Client: Which surface of the target does this nanobody cover? The target is a TTHB210-like domain-containing protein from Pseudomonadota.

Target sequence: MIHVCRTIAVSLLFGLTTSAIAATENLPLASTLPADVVKISPVVPAMGEHWANPKDLPLGPIYGVSEGRVIFLEFMIDRDTLAKGTSFTDLKSKAGIPLPSVEHVDFDWEPDGHEGYTVPHYDIHLYFVPHNEHMAIKP

Starting nanobody: QVQLQESGGGLVQPGGSLRLSCAASGFDIEKGMLRWYRQAPGEEREFVAFIFAFNGVTNYADSVKGRFTISRDNGKNTLYLQMNSLKPEDTAVYFCVAIFGLTRYSWGQGTQVTVSS

This is the structural model for those sequences.
């Protein structure tokens, strides 16, 4: 009983640290984003910083940054535009650098919007890192 | 409901300064995406300045960078554009705009700025 408990705890700790280090090393540096892509938020829990060319807002692309590295691509689509049946095709980065493969997508409903865009909308986050890793991001 | 009223335009000599105001009603500027645009005769509207109302991050067109300053007064619900070192090519109607969605923009009526030698 005692040996099994110690072995499980060590394995979990090792797995978490190894995954975080490997994912971080493969992420683009925020310093390689175009000069007109600027930081538009502080660190937001579970997301990191938001960086964008303001001319591309409100749609995006918006780049998520954690510890100096790009961790997601984001687009914002308001409820009223979706309700009209407007199609959005070829949504992509404008960074001019390769981005990692999408690990997962979060399709987040914001019924009252959020600071900086208080219109009901979806945030569509294309994450390059596992869900559990970005959920651990703190200010 | 949403209204934007620009003011402060006029005739000024090259090298002069003007301060434009955009008084907003029907929404809080602290919660919106707000920009200045301008339109010279016979041309399309062009971006001038952006302020991210939430945290005050600013961005400018290259043609005005270092000469123009966008700012806001949330207590007066008013957006400003301080225009220094004005040039004849700055002659245009200046508009403020509030963005409420990908297909919903609210524009002011505009204020004329004329820089004349």
């Amino acid at each position: 009983m005692i040996h099994v408990c110690r072995t499980i705890a060590v394995s979990l700790l090792f797995g978490l640290t190894t995954s975080a280090i490997a994912a971080t090393e493969n992420l683009p540096l925020a310093s390689t984003l175009p000069a007109d892509v600027v930081k538009i938020s502080p660190v937001v829990p579970a997301m990191g910083e938001h960086w964008a060319n303001p001319k591309d807002l409100p749609l995006g692309p918006i780049y998520g940054v954690s510890e100096g590295r790009v961790i997601f691509l984001e687009f914002m689509i308001d409820r009223d535009t979706l309700a009209k049946g407007t199609s959005f095709t070829d949504l992509k980065s404008k960074a001019g650098i390769p981005l990692p493969s999408v690990e997962h997508v979060d399709f987040d409903w914001e019924p009252d919007g959020h600071e900086g865009y208080t219109v009901p909308h979806y945030d569509i986050h294309l994450y390059f890192v596992p869900h559990n890793e970005h959920m651990a991001i703190k200010p | 409901q949403v209204q934007l009223q620009e003011s402060g335009g006029g005739l000024v000599q090259p090298g002069g300064s003007l301060r434009l105001s955009c008084a907003a009603s029907g929404f809080d500027i602290e919660k919106g995406m707000l920009r200045w645009y301008r339109q010279a005769p016979g041309e399309e509207r062009e971006f001038v300045a952006f302020i991210f109302a939430f945290n005050g991050v600013t961005n400018y067109a290259d043609s005005v960078k270092g000469r123009f300053t966008i700012s806001r007064d949330n207590g007066k619900n008013t957006l400003y554009l301080q225009m220094n070192s004005l040039k004849p090519e700055d002659t245009a109607v200046y508009f403020c705009v509030a963005i409420f969605g990908l297909t919903r923009y609210s524009w002011g009526q505009g204020t004329q700025v004329t820089v004349s030698s």

Consultant: A patch made largely of loops and helices. Binder M33 lies against target L57, P58 and Y117, while binder R35 hydrogen-bonds to the backbone of target P54 and L57. CDR2 covers target I40, E115 and G116, and CDR3 reaches target D78 and F88. Every structure and effect we discuss is computed, not measured.

Client: Each step mutates the baseline, the best design so far. Is K31N favourable or unfavourable for binding?

Consultant: Strongly unfavourable, as predicted. In CDR1, K31 rests against target T118 and makes a backbone hydrogen bond to it. The shorter asparagine may lose that packing, but the variant has no reliable pose to confirm this.

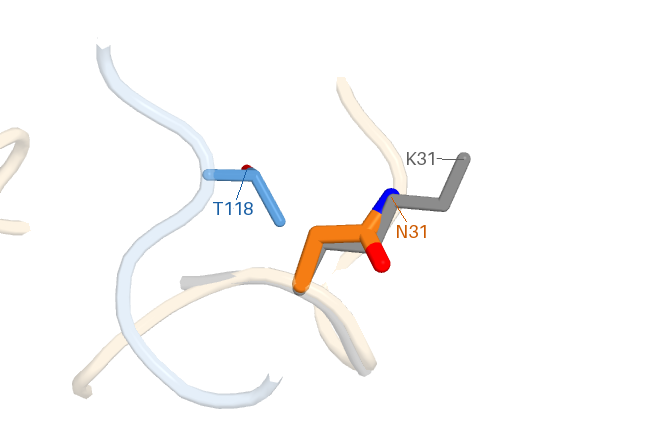
K31N overlaid on the earlier pose beside target T118, with the old side chain gray, the new one orange and the target blue. In every panel, a dashed line is a polar contact in that particular model; some don't hold up in repeat predictions, and the text doesn't count them.

Client: A colleague wonders how the F52M, N59R, Y105K variant compares with the baseline. Your opinion?

Consultant: It is predicted to bind more poorly. Binder F52 contacts target I40 and G116, N59 meets target P54, and Y105 grazes target P58. The mutations remove two rings and add two positive charges, but their placement is uncertain and none can be blamed alone.

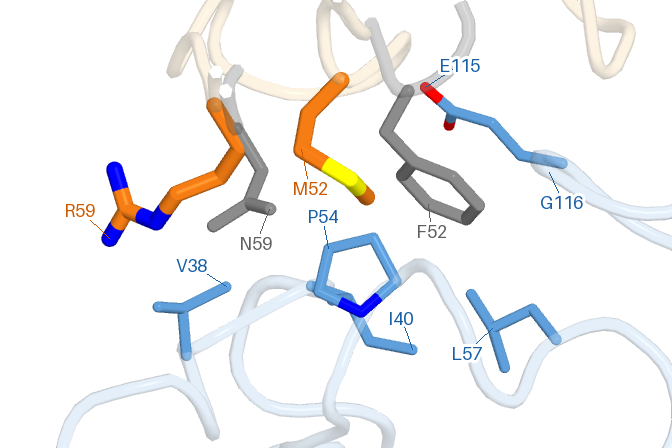
F52M and N59R, with target I40, P54, L57 and G116.

Client: What's the likely effect of G101E?

Consultant: A predicted loss in binding. G101, in CDR3, only brushes target D78 and Y117. The variant cannot be placed with confidence, though repulsion between glutamate and D78 is one possibility, and crowding another.

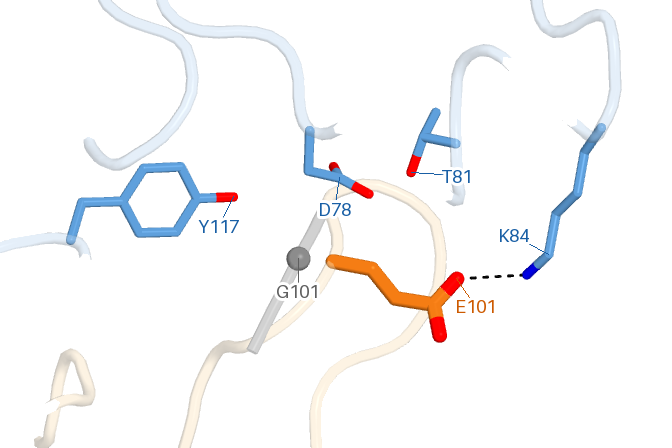
G101E, with target D78, T81, K84 and Y117.

Client: If you tried G101Q, what would you anticipate?

Consultant: A decline in predicted binding, again without a dependable pose. Glutamine is uncharged, so repulsion cannot explain both results. I infer that the loop needs glycine's small size or backbone freedom here. The starting design remains the baseline.

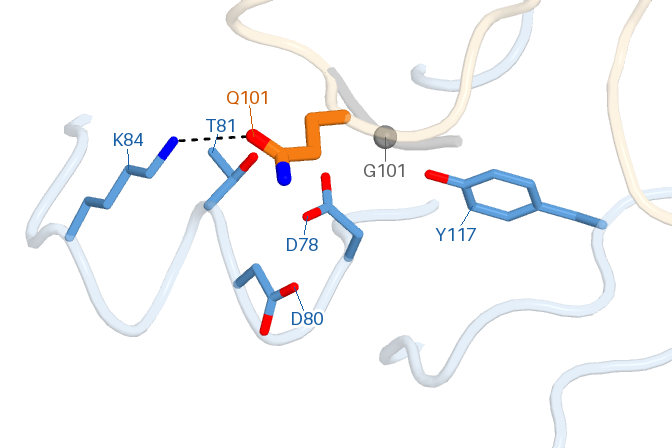
G101Q, with target D78, D80, T81 and Y117.

Client: In the model, do F54G and Y105W tighten or loosen the complex?

Consultant: They tighten it, and both enter the baseline. F54 lies against target P42, E115 and G116, whereas glycine merely skims E115. Binder position 105 trades a faint touch on target P58 for one on L57, and binder K31 loses its bond to target T118. These contacts don't explain the gain. Glycine might let CDR2 relax, but neither mutation is tested alone.

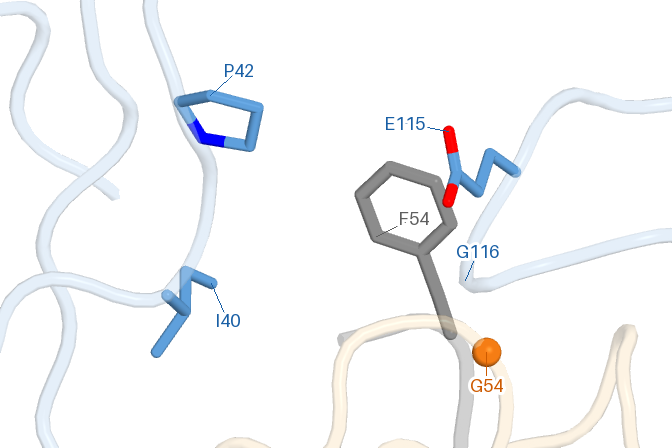
F54G, with target I40, P42, E115 and G116.

Client: Is complex formation favoured or disfavoured by N55P?

Consultant: Neither; predicted binding is about the same, so N55 stays. Proline gives up the hydrogen bond to the backbone of target I40 and only grazes E115. Meanwhile, binder K31 regains its bond to target T118, which may offset the loss.

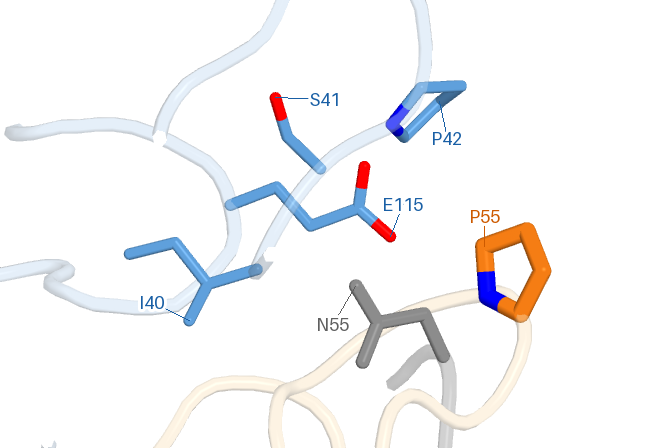
N55P, with target I40, S41, P42 and E115.

Client: Is F50V with L102Y favourable or unfavourable?

Consultant: Very unfavourable in the prediction. Binder F50 covers target P54 and L57. L102 nestles among target P58, L59, I77, T81 and F88, with a backbone hydrogen bond to D78. Valine may underfill the first site and tyrosine overfill the second, but no trustworthy pose emerges, and the two effects cannot be separated.

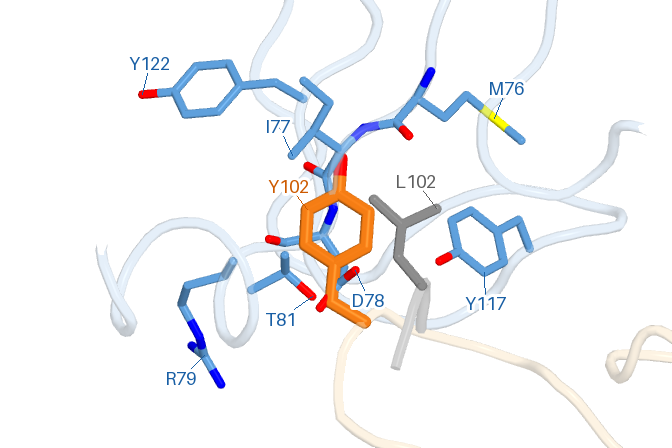
L102Y overlaid on the earlier pose, with target M76, I77, D78 and T81.

Client: My colleague asks whether the G32A, N59S, L102V variant binds more strongly or more poorly. What do you think?

Consultant: More strongly, by prediction, and it becomes the baseline. V102 keeps target L59, F88 and the backbone bond to D78, while letting go of P58, I77 and T81. S59 meets target P54 as asparagine does, and binder position 32 has no steady contact either way.

Elsewhere, binder K31 recovers its bond to target T118, A53 reaches target G116, and R104 reaches target D80, while F100 leaves target V119. The smaller valine may let the loops settle differently, though the credit belongs to the three mutations together.

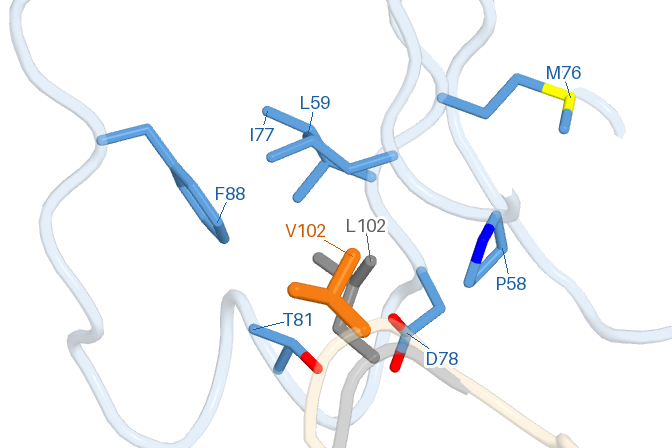
L102V, with target P58, L59, D78 and F88.

Client: What's the likely effect of F52L?

Consultant: A predicted gain in binding, so it joins the baseline. By this step F52 touches target I40, L57 and G116; leucine keeps only G116. The lost contacts don't account for an improvement, but a smaller, still hydrophobic side chain may fit more comfortably against that target loop.

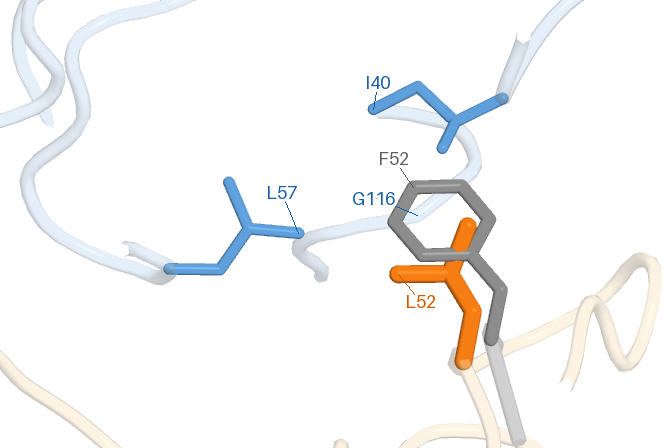
F52L, with target I40, L57 and G116.

Client: What would you anticipate from M33V, R35M and G101M together?

Consultant: A steep decline in predicted binding. Methionine cannot replace R35's hydrogen bonds to the backbone of target P54 and L57. Valine has less reach than M33 toward target L57, P58 and Y117, and binder position 101 again loses its glycine. Any of these could matter; the variant's own contacts are unresolved.

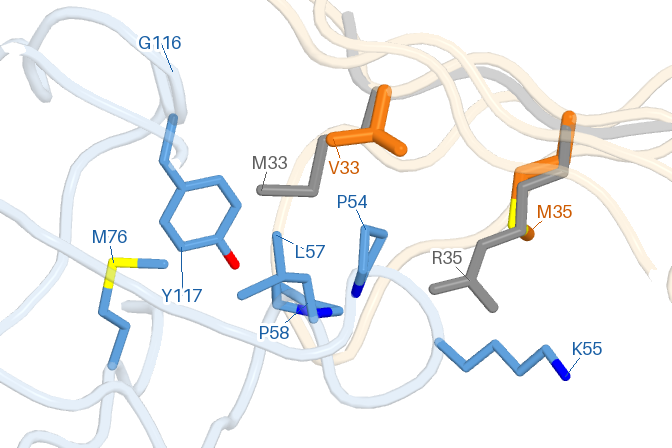
R35M and M33V overlaid on the earlier pose, with target P54, L57, P58 and Y117.

Client: Do M33T, F50W and F100S tighten or loosen the modelled complex?

Consultant: They loosen it greatly, leaving no credible pose. Threonine is shorter and more polar than M33, which may suit its hydrophobic site poorly. Tryptophan may crowd target P54 and L57, and serine removes a ring that only skims target D78, Y117 and V119. This step isolates none of them.

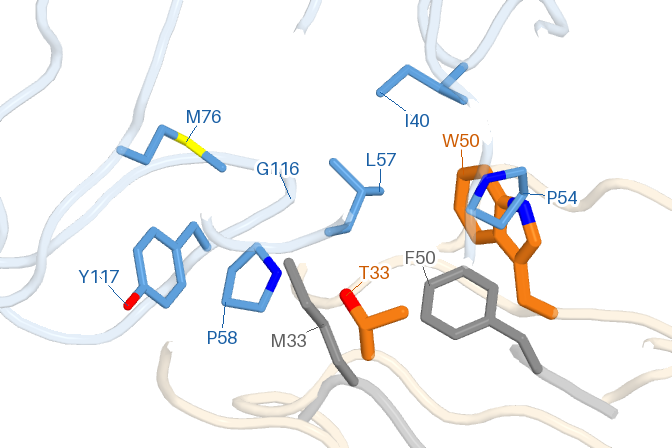
F50W and M33T, with target P54, L57, P58 and Y117.

Client: Is complex formation favoured or disfavoured by M33Y, N55L and V102L?

Consultant: Heavily disfavoured in the model. Y33 keeps target L57 and P58 but loses Y117. L55 exchanges hydrogen bonds with target I40 and E115 for packing against P42 and E115. L102 regains its broader contacts, yet binder R35 stops touching target K55, A53 leaves target G116, and T103 loses its bond to target T81. Earlier baselines tolerate L102, and N55P looks neutral, so I suspect M33Y, without proof.

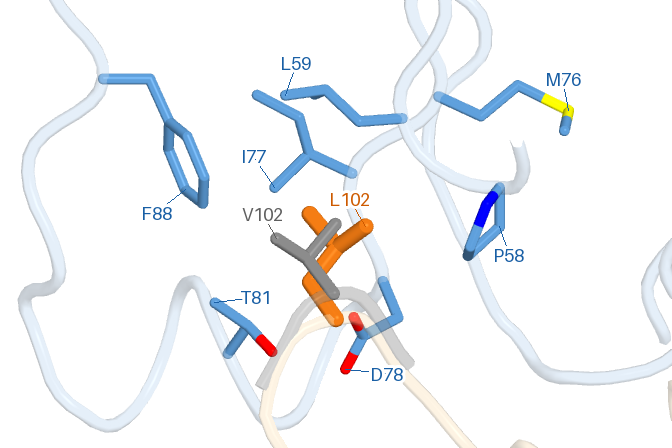
V102L, with target P58, L59, I77, T81 and F88.

Client: Is A53L favourable or unfavourable?

Consultant: Unfavourable for predicted binding. Both side chains rest on target G116, so the contacts offer no explanation. Perhaps a position so close to the target's backbone has little room for leucine.

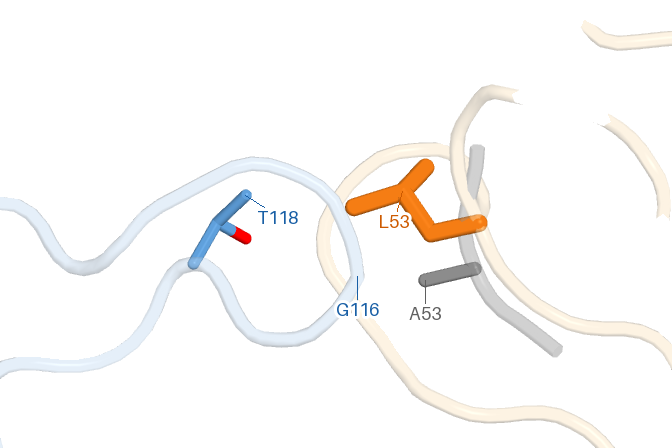
A53L, with target G116 and T118.

Client: How would you answer a colleague asking whether R35Q changes binding?

Consultant: It is expected to bind more poorly. Glutamine keeps the hydrogen bond to the backbone of target P54 but loses the one to L57, along with the contact with K55. Arginine's length and multiple donors probably let it bridge backbone oxygens that glutamine cannot span.

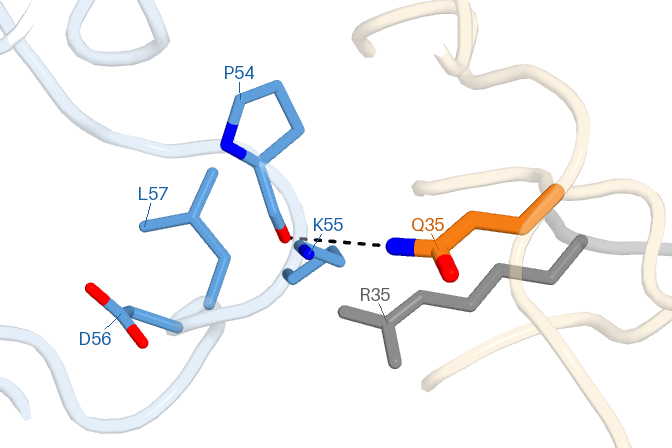
R35Q, with target P54, K55, D56 and L57.

Client: What's the likely effect of V102H with T103K?

Consultant: A large predicted loss. Histidine brings a polar ring to where valine meets hydrophobic target L59 and F88. Binder T103 hydrogen-bonds to target T81 and K84, and lysine could repel the latter. Both explanations are inferences, since the mutations come together and the pose is uncertain.

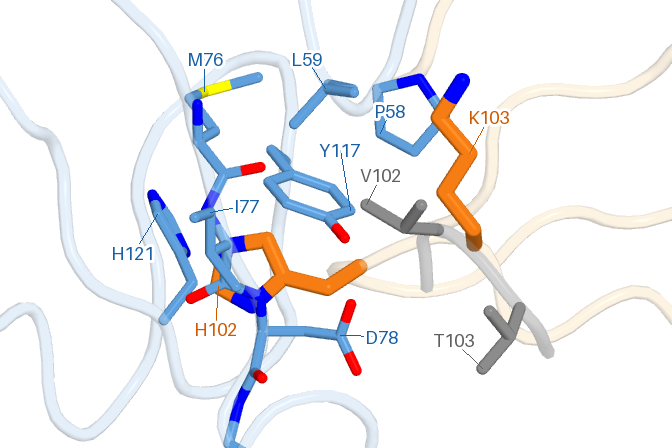
V102H and T103K overlaid on the earlier pose, with target P58, L59, D78 and R79.

Client: Which design comes out best?

Consultant: The one carrying G32A, F52L, F54G, N59S, L102V and Y105W. It is predicted to bind far better than the start, with moderate confidence in its interface.

Its sequence: QVQLQESGGGLVQPGGSLRLSCAASGFDIEKAMLRWYRQAPGEEREFVAFILAGNGVTSYADSVKGRFTISRDNGKNTLYLQMNSLKPEDTAVYFCVAIFGVTRWSWGQGTQVTVSS

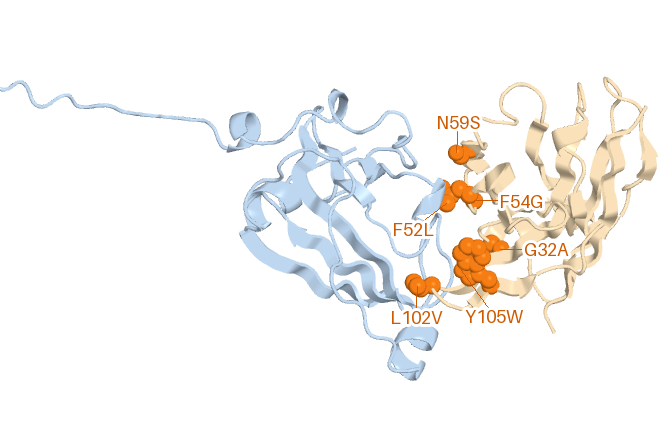
The whole final complex, with the target pale blue, the binder pale orange and the side chains that differ from the start as orange spheres.

Client: So what does this target want from a binder?

Consultant: In CDR1, the predictions favour K31 against target T118, and R35 bridging the backbone of target P54 and L57. They also appear to favour flexible, hydrophobic M33 against target L57, P58 and Y117, although it only changes alongside other mutations.

In CDR2, they favour modest side chains near target G116, namely L52 and A53, with G54 beside them and aromatic F50 retained over target P54 and L57. In CDR3, the favoured arrangement has glycine at 101, compact hydrophobic V102 against target L59 and F88, T103 hydrogen-bonding to target T81 and K84, and R104 in a salt bridge with target D80.

They argue against shortening binder K31 or R35, against adding bulk at 53 or 101 and, less certainly, against polar rings at 102. Extra contacts alone are a poor guide, since each predicted gain includes a side chain that becomes smaller and touches less.